Designing a nanobody against a Triparma ubiquitin-like domain

The target is a ubiquitin-like domain-containing protein from Triparma: MSAAVQPMSIRVKHSTKESSQTFFIPCLRSSSFLSIKQQISEALGQNAITSSPNQSPSNIQLLLKIETGTKELPDLGTISDHMIENDSVMYAAFRKEGGSWEEIGGD

The starting nanobody, numbered sequentially rather than by an antibody scheme, is: EVQLVESGGGLVQAGGSLRLSCAASGRTSSINSMGWFRQAPGKERTFVARIDLSVGTTYYADSVKGRFTISRDNAKNTVYLQMNSLKPEDTAIYYCAALIRIGSILKIDYWGQGTQVTVSS

A model of the two together, with the target as the first chain:
């Protein structure tokens, strides 16, 4: 069976000064980062405690930590395009009311 | 609303085995998955293993595949972690976690207090 269709899971951390949480997100190596943002957006709509009421995928930024800082993952990129392995960690930043992104803990 | 109690930690020689248990009590019907994380001194908690409580599908960190086995006893609301071929780098505080499903993803909702595992060389 091709690795591109084999189920996998990633961890997405949302870490700010005020809070930290981790989501486990089932996906495929062929999954786009837009599809991952859609999964997060759906979950936030079901969990009023964790977010503002209007978290569309365009208000979510996915990031990887790399040696030189953080790297934004583009919507049309895929898990395999970025060599992301099972159980890898990504970070989510949400767009603030003023249009800027949250500051993510760490870099 | 949910309490998680770990047991079974201890001191063991490299190459040895331990079996951890985590019993859940309280409002356990909302829990979709349970798992284990570990934290070595000075490091963040890292994922070890988890199991879906309804289907039984298991997931493992690469560093423990083939050595650790997670299992469940739904009647007792308990999960187990069988740890074989232990190495000094497995030394850590092991935390049980209860996860709830939100949409298509899982979120950690509760943590246990942890149990120490020490593997001597």
């Amino acid at each position: 069976m091709s690795a591109a269709v084999q189920p996998m899971s990633i961890r997405v951390k949302h870490s700010t000064k005020e809070s930290s949480q981790t989501f486990f997100i089932p996906c495929l190596r062929s999954s786009s980062f837009l599809s991952i943002k859609q999964q997060i957006s759906e979950a936030l709509g079901q969990n009023a405690i964790t977010s503002s009421p209007n978290q569309s995928p365009s208000n979510i930024q996915l990031l990887l930590k790399i040696e030189t800082g953080t790297k934004e993952l583009p919507d049309l990129g895929t898990i395999s395009d970025h060599m992301i392995e099972n159980d890898s960690v990504m970070y989510a930043a949400f767009r603030k009311e003023g249009g800027s992104w949250e500051e993510i803990g760490g870099d | 609303e949910v309490q998680l109690v770990e047991s079974g930690g201890g001191l063991v020689q490299a190459g040895g085995s331990l079996r951890l248990s985590c019993a859940a009590s309280g409002r356990t019907s909302s829990i979709n998955s349970m798992g284990w994380f570990r934290q070595a001194p000075g490091k963040e908690r890292t994922f070890v293993a988890r199991i879906d409580l309804s289907v039984g599908t298991t997931y493992y960190a690469d560093s423990v595949k083939g050595r650790f086995t997670i299992s469940r006893d739904n009647a007792k609301n308990t999960v187990y972690l069988q740890m074989n071929s232990l190495k000094p780098e497995d030394t850590a505080i092991y935390y049980c976690a209860a996860l709830i499903r939100i949409g298509s993803i899982l979120k950690i909702d509760y943590w246990g207090q942890g149990t120490q595992v020490t593997v001597s060389s």

All structures and binding effects here are model predictions, and experiments might show otherwise.

1. The first candidate makes two changes to the nanobody, S33D in CDR1 and D109G in CDR3. Basically, the pair pushes predicted binding upward. Neither position touches the target consistently, before or after, so contacts do not explain the gain. Glycine may let CDR3 settle more comfortably, but the two effects cannot be separated. This candidate becomes the baseline, the best design so far.

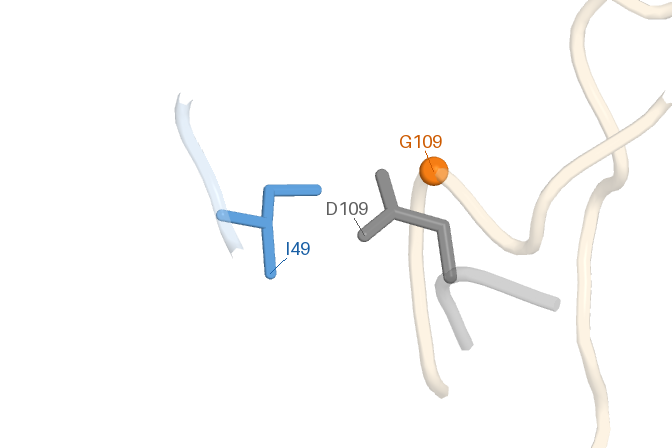
D109G is shown near target I49, with the old side chain in gray, the new one in orange and the target in blue. Here and below, any dashes link polar atoms that lie close in one sampled model; the text follows the consensus of the predictions, so the two can differ.

2. Should S104T and L106D be adopted in CDR3, the target is expected to be held far more weakly. In the baseline, S104 hydrogen-bonds to target Q39, while L106 rests against target F24 and pairs with it backbone to backbone. The candidate cannot be placed reliably. Putting a charge beside an aromatic ring is a plausible cause, though threonine may share the blame. The baseline stands.

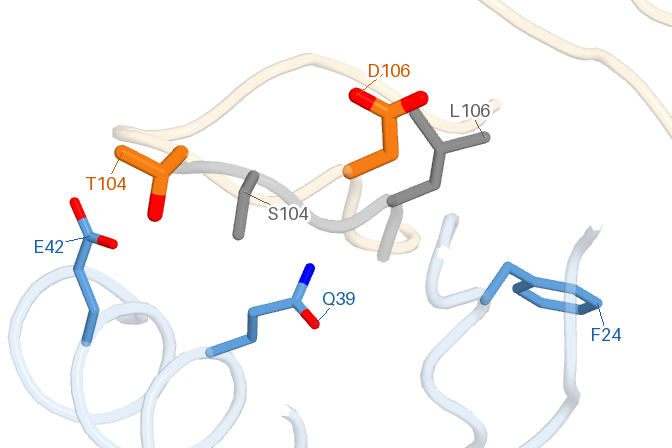
L106D and S104T are overlaid on the baseline pose, with target F24, Q39 and E42.

3. According to the structural model, L99G in CDR3 decreases binding to the target. Leucine lies against target F24, and glycine has no side chain to do so. The pose shifts: binder I108 gains a backbone hydrogen bond with target T22, while binder R50 loses its bond to target S9. Hydrophobic cover for F24 appears to be worth keeping, and L99 stays.

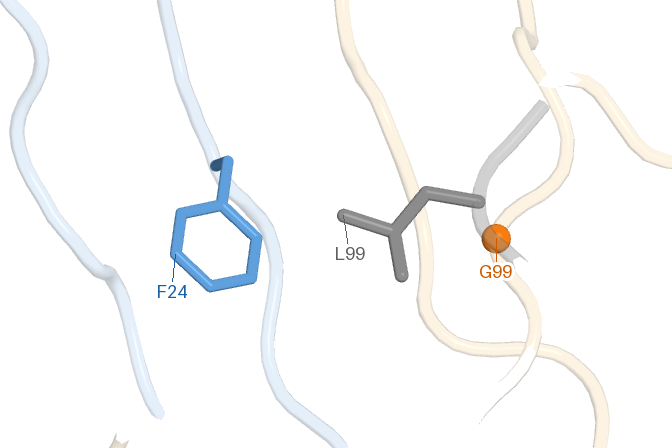
L99G is shown beside target F24.

4. Here is the call for G103P, I105L and K107R, all in CDR3: predicted binding is sharply down. In the baseline, the G103 backbone hydrogen-bonds to target Q46, I105 nestles among target F23, I25, Q39 and A43, and K107 only skims the surface. No dependable pose emerges for the candidate. Proline restricts the backbone and removes its amide hydrogen, which could upset the loop, but no change is isolated. All three are dropped.

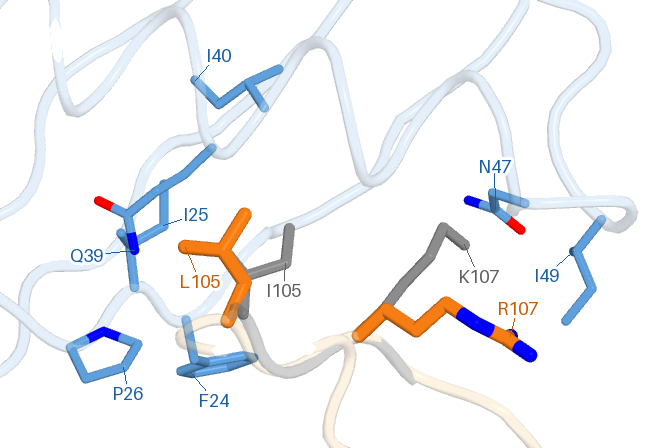
I105L and K107R are overlaid on the baseline pose, among target residues including F24, I25, Q39 and N47.

5. Basically, combining R50M, I102R and I105A pushes predicted binding far downward. Binder R50, in CDR2, hydrogen-bonds to target S9 and leans on F24, and methionine cannot reproduce that polar bond. Binder I102 trades a hydrophobic contact with target A43 and N47 for a long, charged side chain, while position 105 loses bulk. The model finds no convincing arrangement, so the cause is unresolved and the baseline is kept.

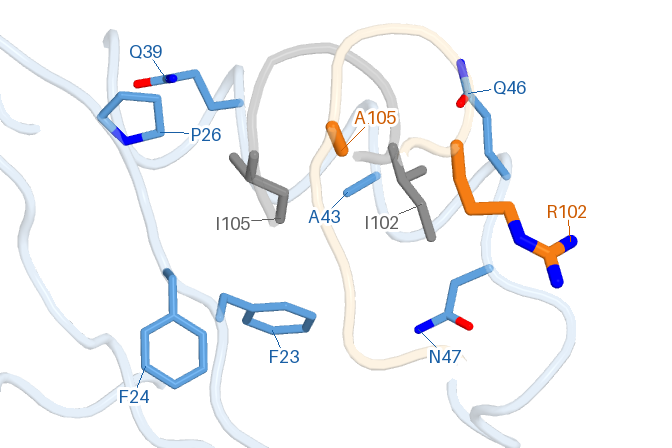
I105A and I102R are overlaid on the baseline pose, with target F23, F24, A43, N47 and their neighbors.

6. Should L99I, I105P and L106I be adopted, the target is predicted to be held much more weakly. Binder L99 and L106 both touch target F24, and I105 sits just before the backbone pairing at 106. The candidate's placement is uncertain. Proline next to a beta-branched residue might distort that pairing, although the three changes cannot be judged individually. The candidate is set aside.

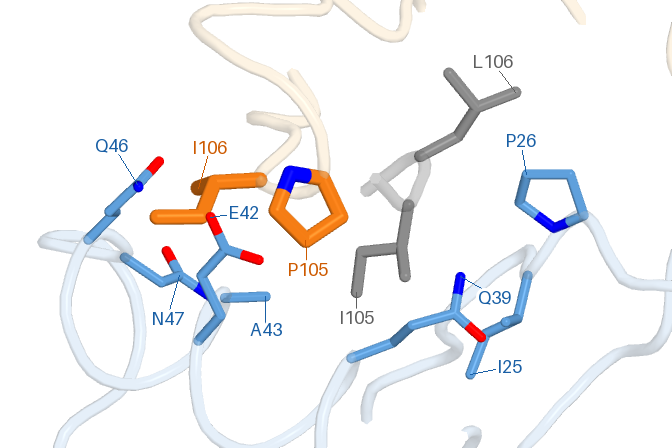
I105P and L106I are overlaid on the baseline pose, near target I25, P26, Q39 and A43.

7. According to the structural model, the set I102W, I105M and L106I greatly decreases binding. These positions normally face the target's helix around A43 and its strand around F24. All remain hydrophobic, yet no trustworthy pose results. Shape presumably matters as well as hydrophobicity here, with the large indole at 102 one possible misfit. The baseline is unchanged.

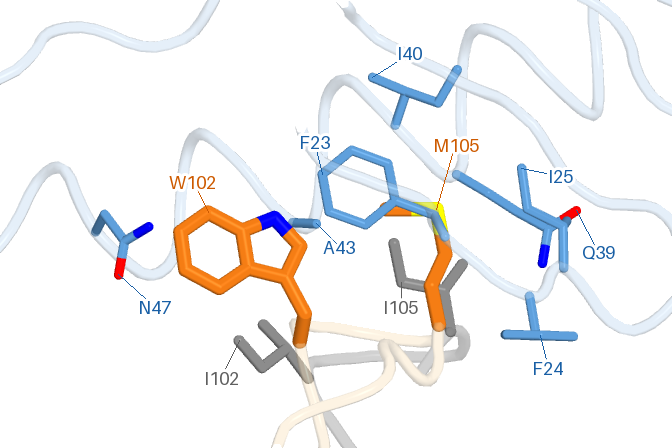
I105M and I102W are shown with target residues including F23, F24, A43 and N47.

8. Here is the call for G109F: computed binding is down. Binder G109 makes no lasting contact with the target, so there is no direct interaction to lose, yet with phenylalanine the pose becomes unreliable. Since glycine features in a better design than either aspartate or phenylalanine, this end of CDR3 may favor smallness or flexibility. Glycine stays.

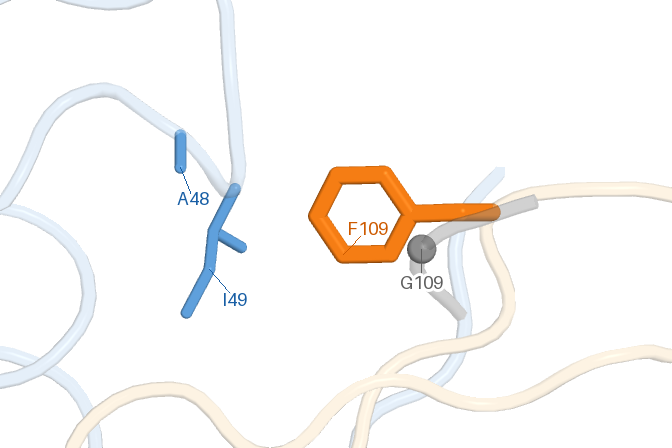
G109F is shown near target A48 and I49.

9. Basically, K107R alone leaves predicted binding about where it is. Lysine brushes target Q21, T22, N47 and I49, whereas arginine settles against I49. The positive charge is preserved, and the firmer contact brings no clear benefit. This does suggest that arginine alone is not the problem in candidate 4. The baseline keeps K107.

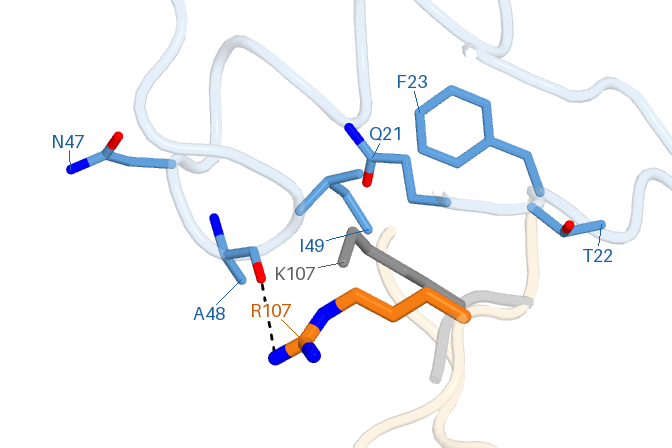
K107R is shown with target Q21, T22, F23, N47, A48 and I49.

10. Should I105A, K107R and I108V be adopted together, the target is expected to be held more tightly. Alanine only grazes the groove that I105 fills, and V108 gives up a faint contact with target F24. However, R107 now hydrogen-bonds to target Q21 and lies against F23, and binder E44, in the framework, gains a bond to target S20. Smaller neighbors may let arginine reach a better position, though no single change can take the credit. All three enter the baseline.

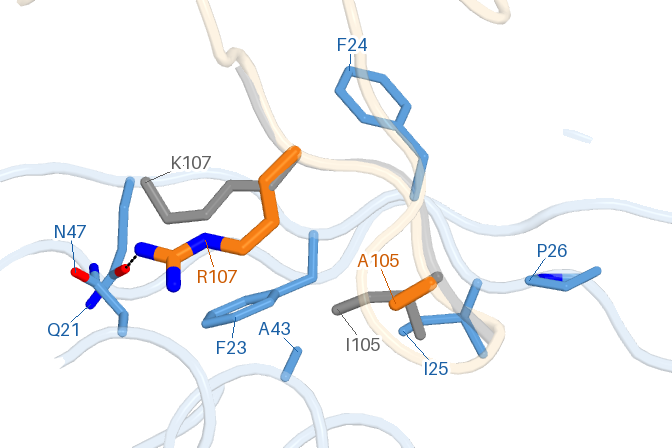
I105A and K107R are shown with target residues including Q21, F23, F24 and A43.

11. According to the structural model, G103S decreases binding to the target. In the present baseline, glycine lightly touches target E42 and Q46, while serine presses against E42 and hydrogen-bonds to it. The added bond does not account for a loss. Perhaps the loop needs a backbone shape that comes more easily to glycine. G103 is retained.

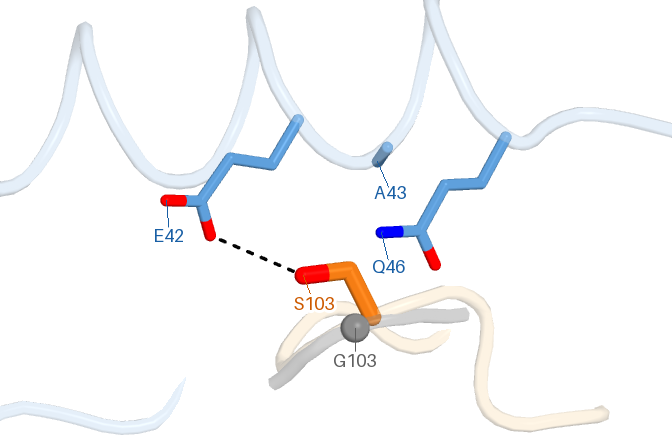
G103S is shown beside target E42, A43 and Q46.

12. Here is the call for L99I: predicted binding is up. Both isomers contact target F24, but isoleucine branches closer to the backbone. Farther along CDR3, binder S104 gains a backbone hydrogen bond to target Q39. A subtle reseating of the loop is a reasonable inference, and it fits the poor showing of glycine at 99. L99I joins the baseline.

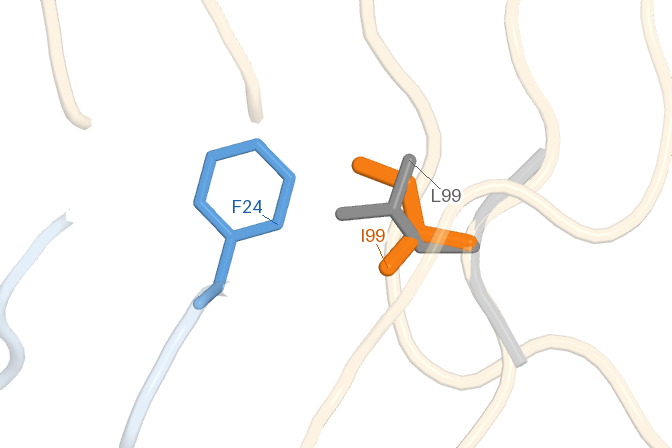
L99I is shown against target F24.

13. Basically, the reversions I99L and R107K push predicted binding steeply downward. Leucine still meets target F24, but lysine loses the hydrogen bond to target Q21 and the contact with F23. Elsewhere, binder E44 loses a bond to target S15, binder Y59 leaves target D87, and the S104 backbone releases target Q39. The drop exceeds the gain from L99I, suggesting that arginine matters in the reshaped loop. I99 and R107 remain.

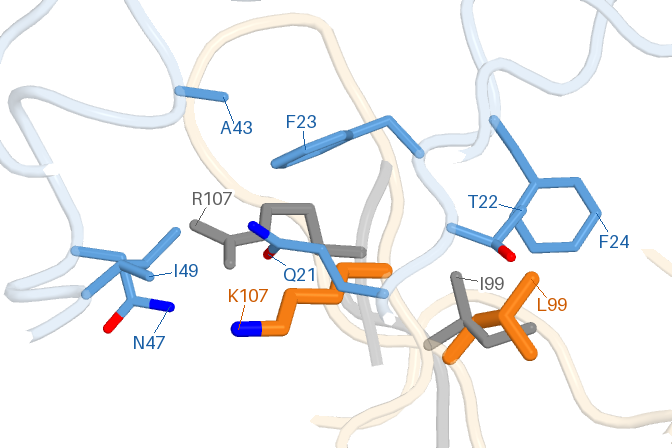
R107K and I99L are shown with target residues including Q21, F23, F24 and N47.

14. Should Y59H and G103L be adopted, the target is predicted to be held far more weakly. Binder Y59, in CDR2, spans target S9 and D87, whereas histidine hydrogen-bonds to D87 but loses S9. Leucine at 103 adds contact with target E42 and Q46. Those additions evidently do not compensate; the smaller ring, the loss of glycine or both may be responsible. Neither change is kept.

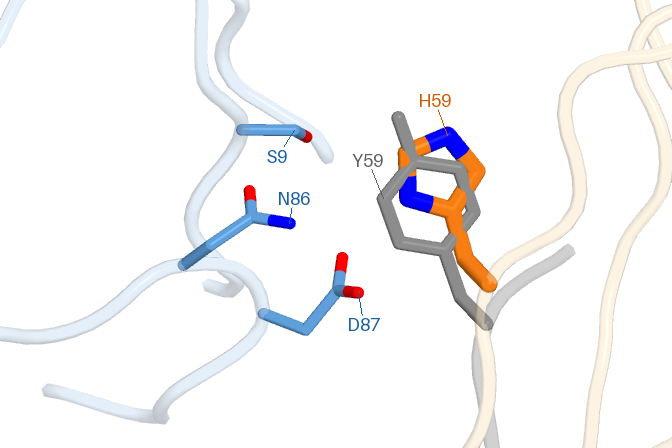
Y59H is shown with target S9, N86 and D87.

15. According to the structural model, A105W severely decreases binding. Alanine sits in light contact with target F24, I25, P26, Q39 and A43, which might look like room to spare. With tryptophan, however, the complex has no credible pose. The groove between strand and helix accepts alanine or isoleucine but is probably too tight for an indole. A105 stays.

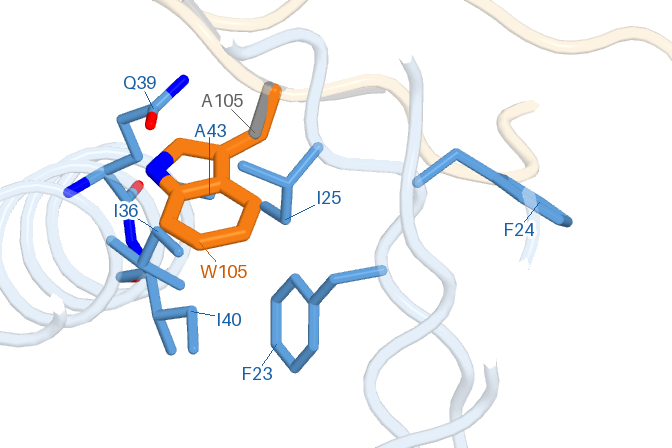
A105W is overlaid on the baseline pose, among target F23, F24, I25, I36, Q39, I40 and A43.

16. Here is the call for S104L: predicted binding is roughly flat. Serine hydrogen-bonds to target Q39 through both backbone and side chain. Leucine loses those bonds but still lies against Q39, and binder A105 now does too. Nonpolar contact may offset the loss, so the hydrogen bonds appear replaceable. With no clear gain, the baseline keeps serine.

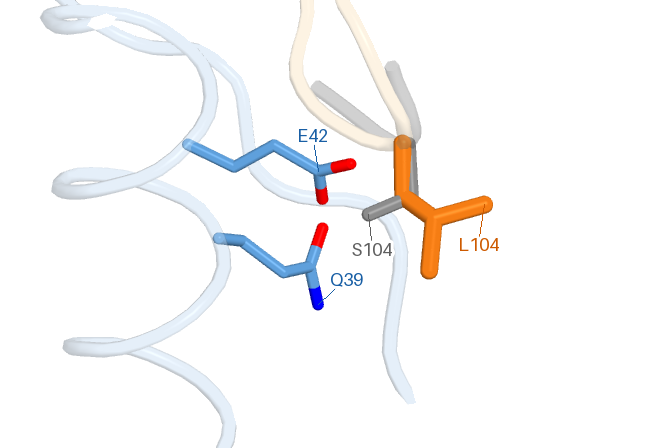
S104L is shown beside target Q39 and E42.

17. Basically, the combination of R50E, Y59H and I102L pushes predicted binding a long way downward. R50E reverses the charge of a residue that meets target S9 and F24, and could be repelled by target D87, which binder Y59 touches. I102L reshapes the contact with target A43 and Q46. The model cannot position the candidate with confidence, so these remain possible causes only. The baseline holds.

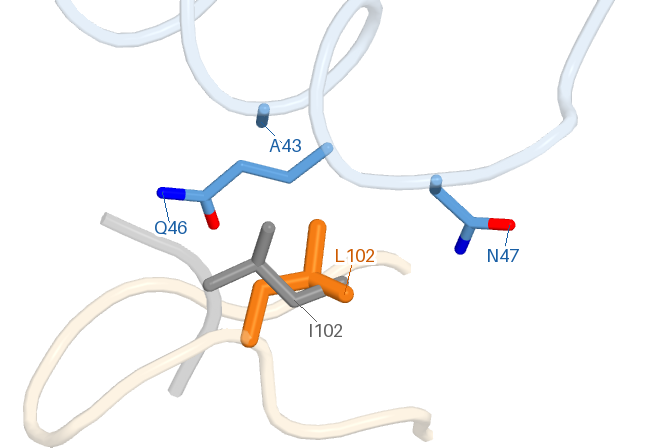
I102L is shown with target A43, Q46 and N47.

18. Should Y59L be adopted, the target is expected to be held much more weakly. Leucine keeps the contact with target D87 but no longer reaches S9, and binder S104 loses its backbone bond to target Q39. Histidine also misses S9, so the full reach of tyrosine seems to matter. Y59 is retained.

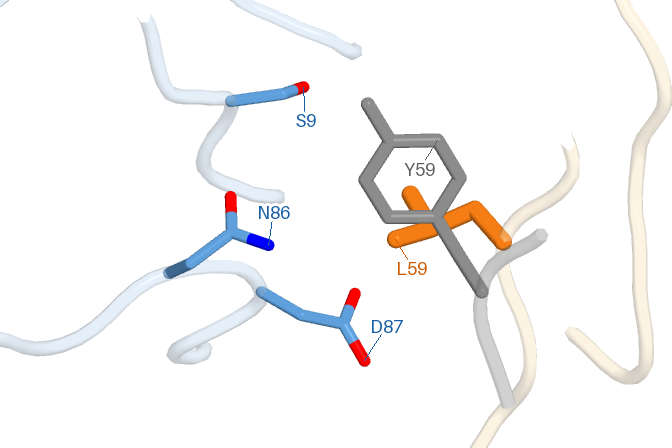
Y59L is shown with target S9, N86 and D87.

The best design overall is candidate 12, carrying S33D, L99I, I105A, K107R, I108V and D109G. Its predicted binding is far better than that of the starting nanobody, although its modelled interface is only moderately certain.

Its sequence is: EVQLVESGGGLVQAGGSLRLSCAASGRTSSINDMGWFRQAPGKERTFVARIDLSVGTTYYADSVKGRFTISRDNAKNTVYLQMNSLKPEDTAIYYCAAIIRIGSALRVGYWGQGTQVTVSS

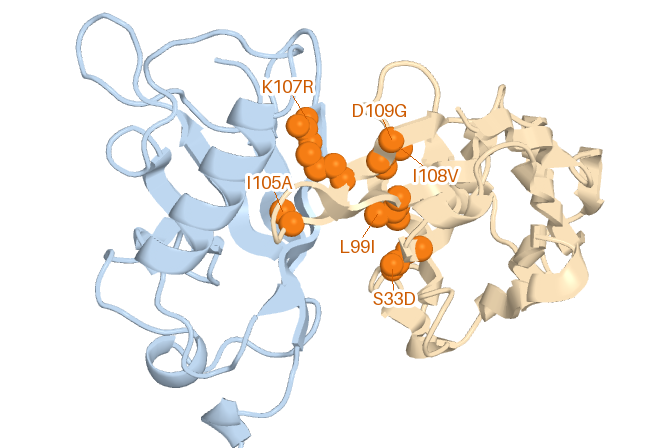
The final complex is shown with the target in pale blue, the binder in pale orange and the side chains that differ from the start as orange spheres.

The predictions favor a binder built around target F24. Binder F37, F47, R50, I99 and L106 surround this ring, and L106 also pairs with its backbone. Position 99 needs a hydrophobic side chain, with isoleucine preferred over leucine. Around this core, binder E44 forms a salt bridge with target K13, R50 hydrogen-bonds to target S9, and tyrosine at 59 spans target S9 and D87. R50, I102 and L106 are replaced only in multiple changes, so keeping them is prudent but their individual requirements are unresolved.

Along the target's helix, the favored CDR3 has isoleucine at 102, glycine at 103 and either serine or leucine at 104. Arginine at 107 reaches target Q21 and F23 when accompanied by A105 and V108, and glycine suits 109. The predictions discourage stripping the side chain from 99, shortening Y59, replacing G103 merely to add contacts, or placing a large aromatic residue at 105 or 109.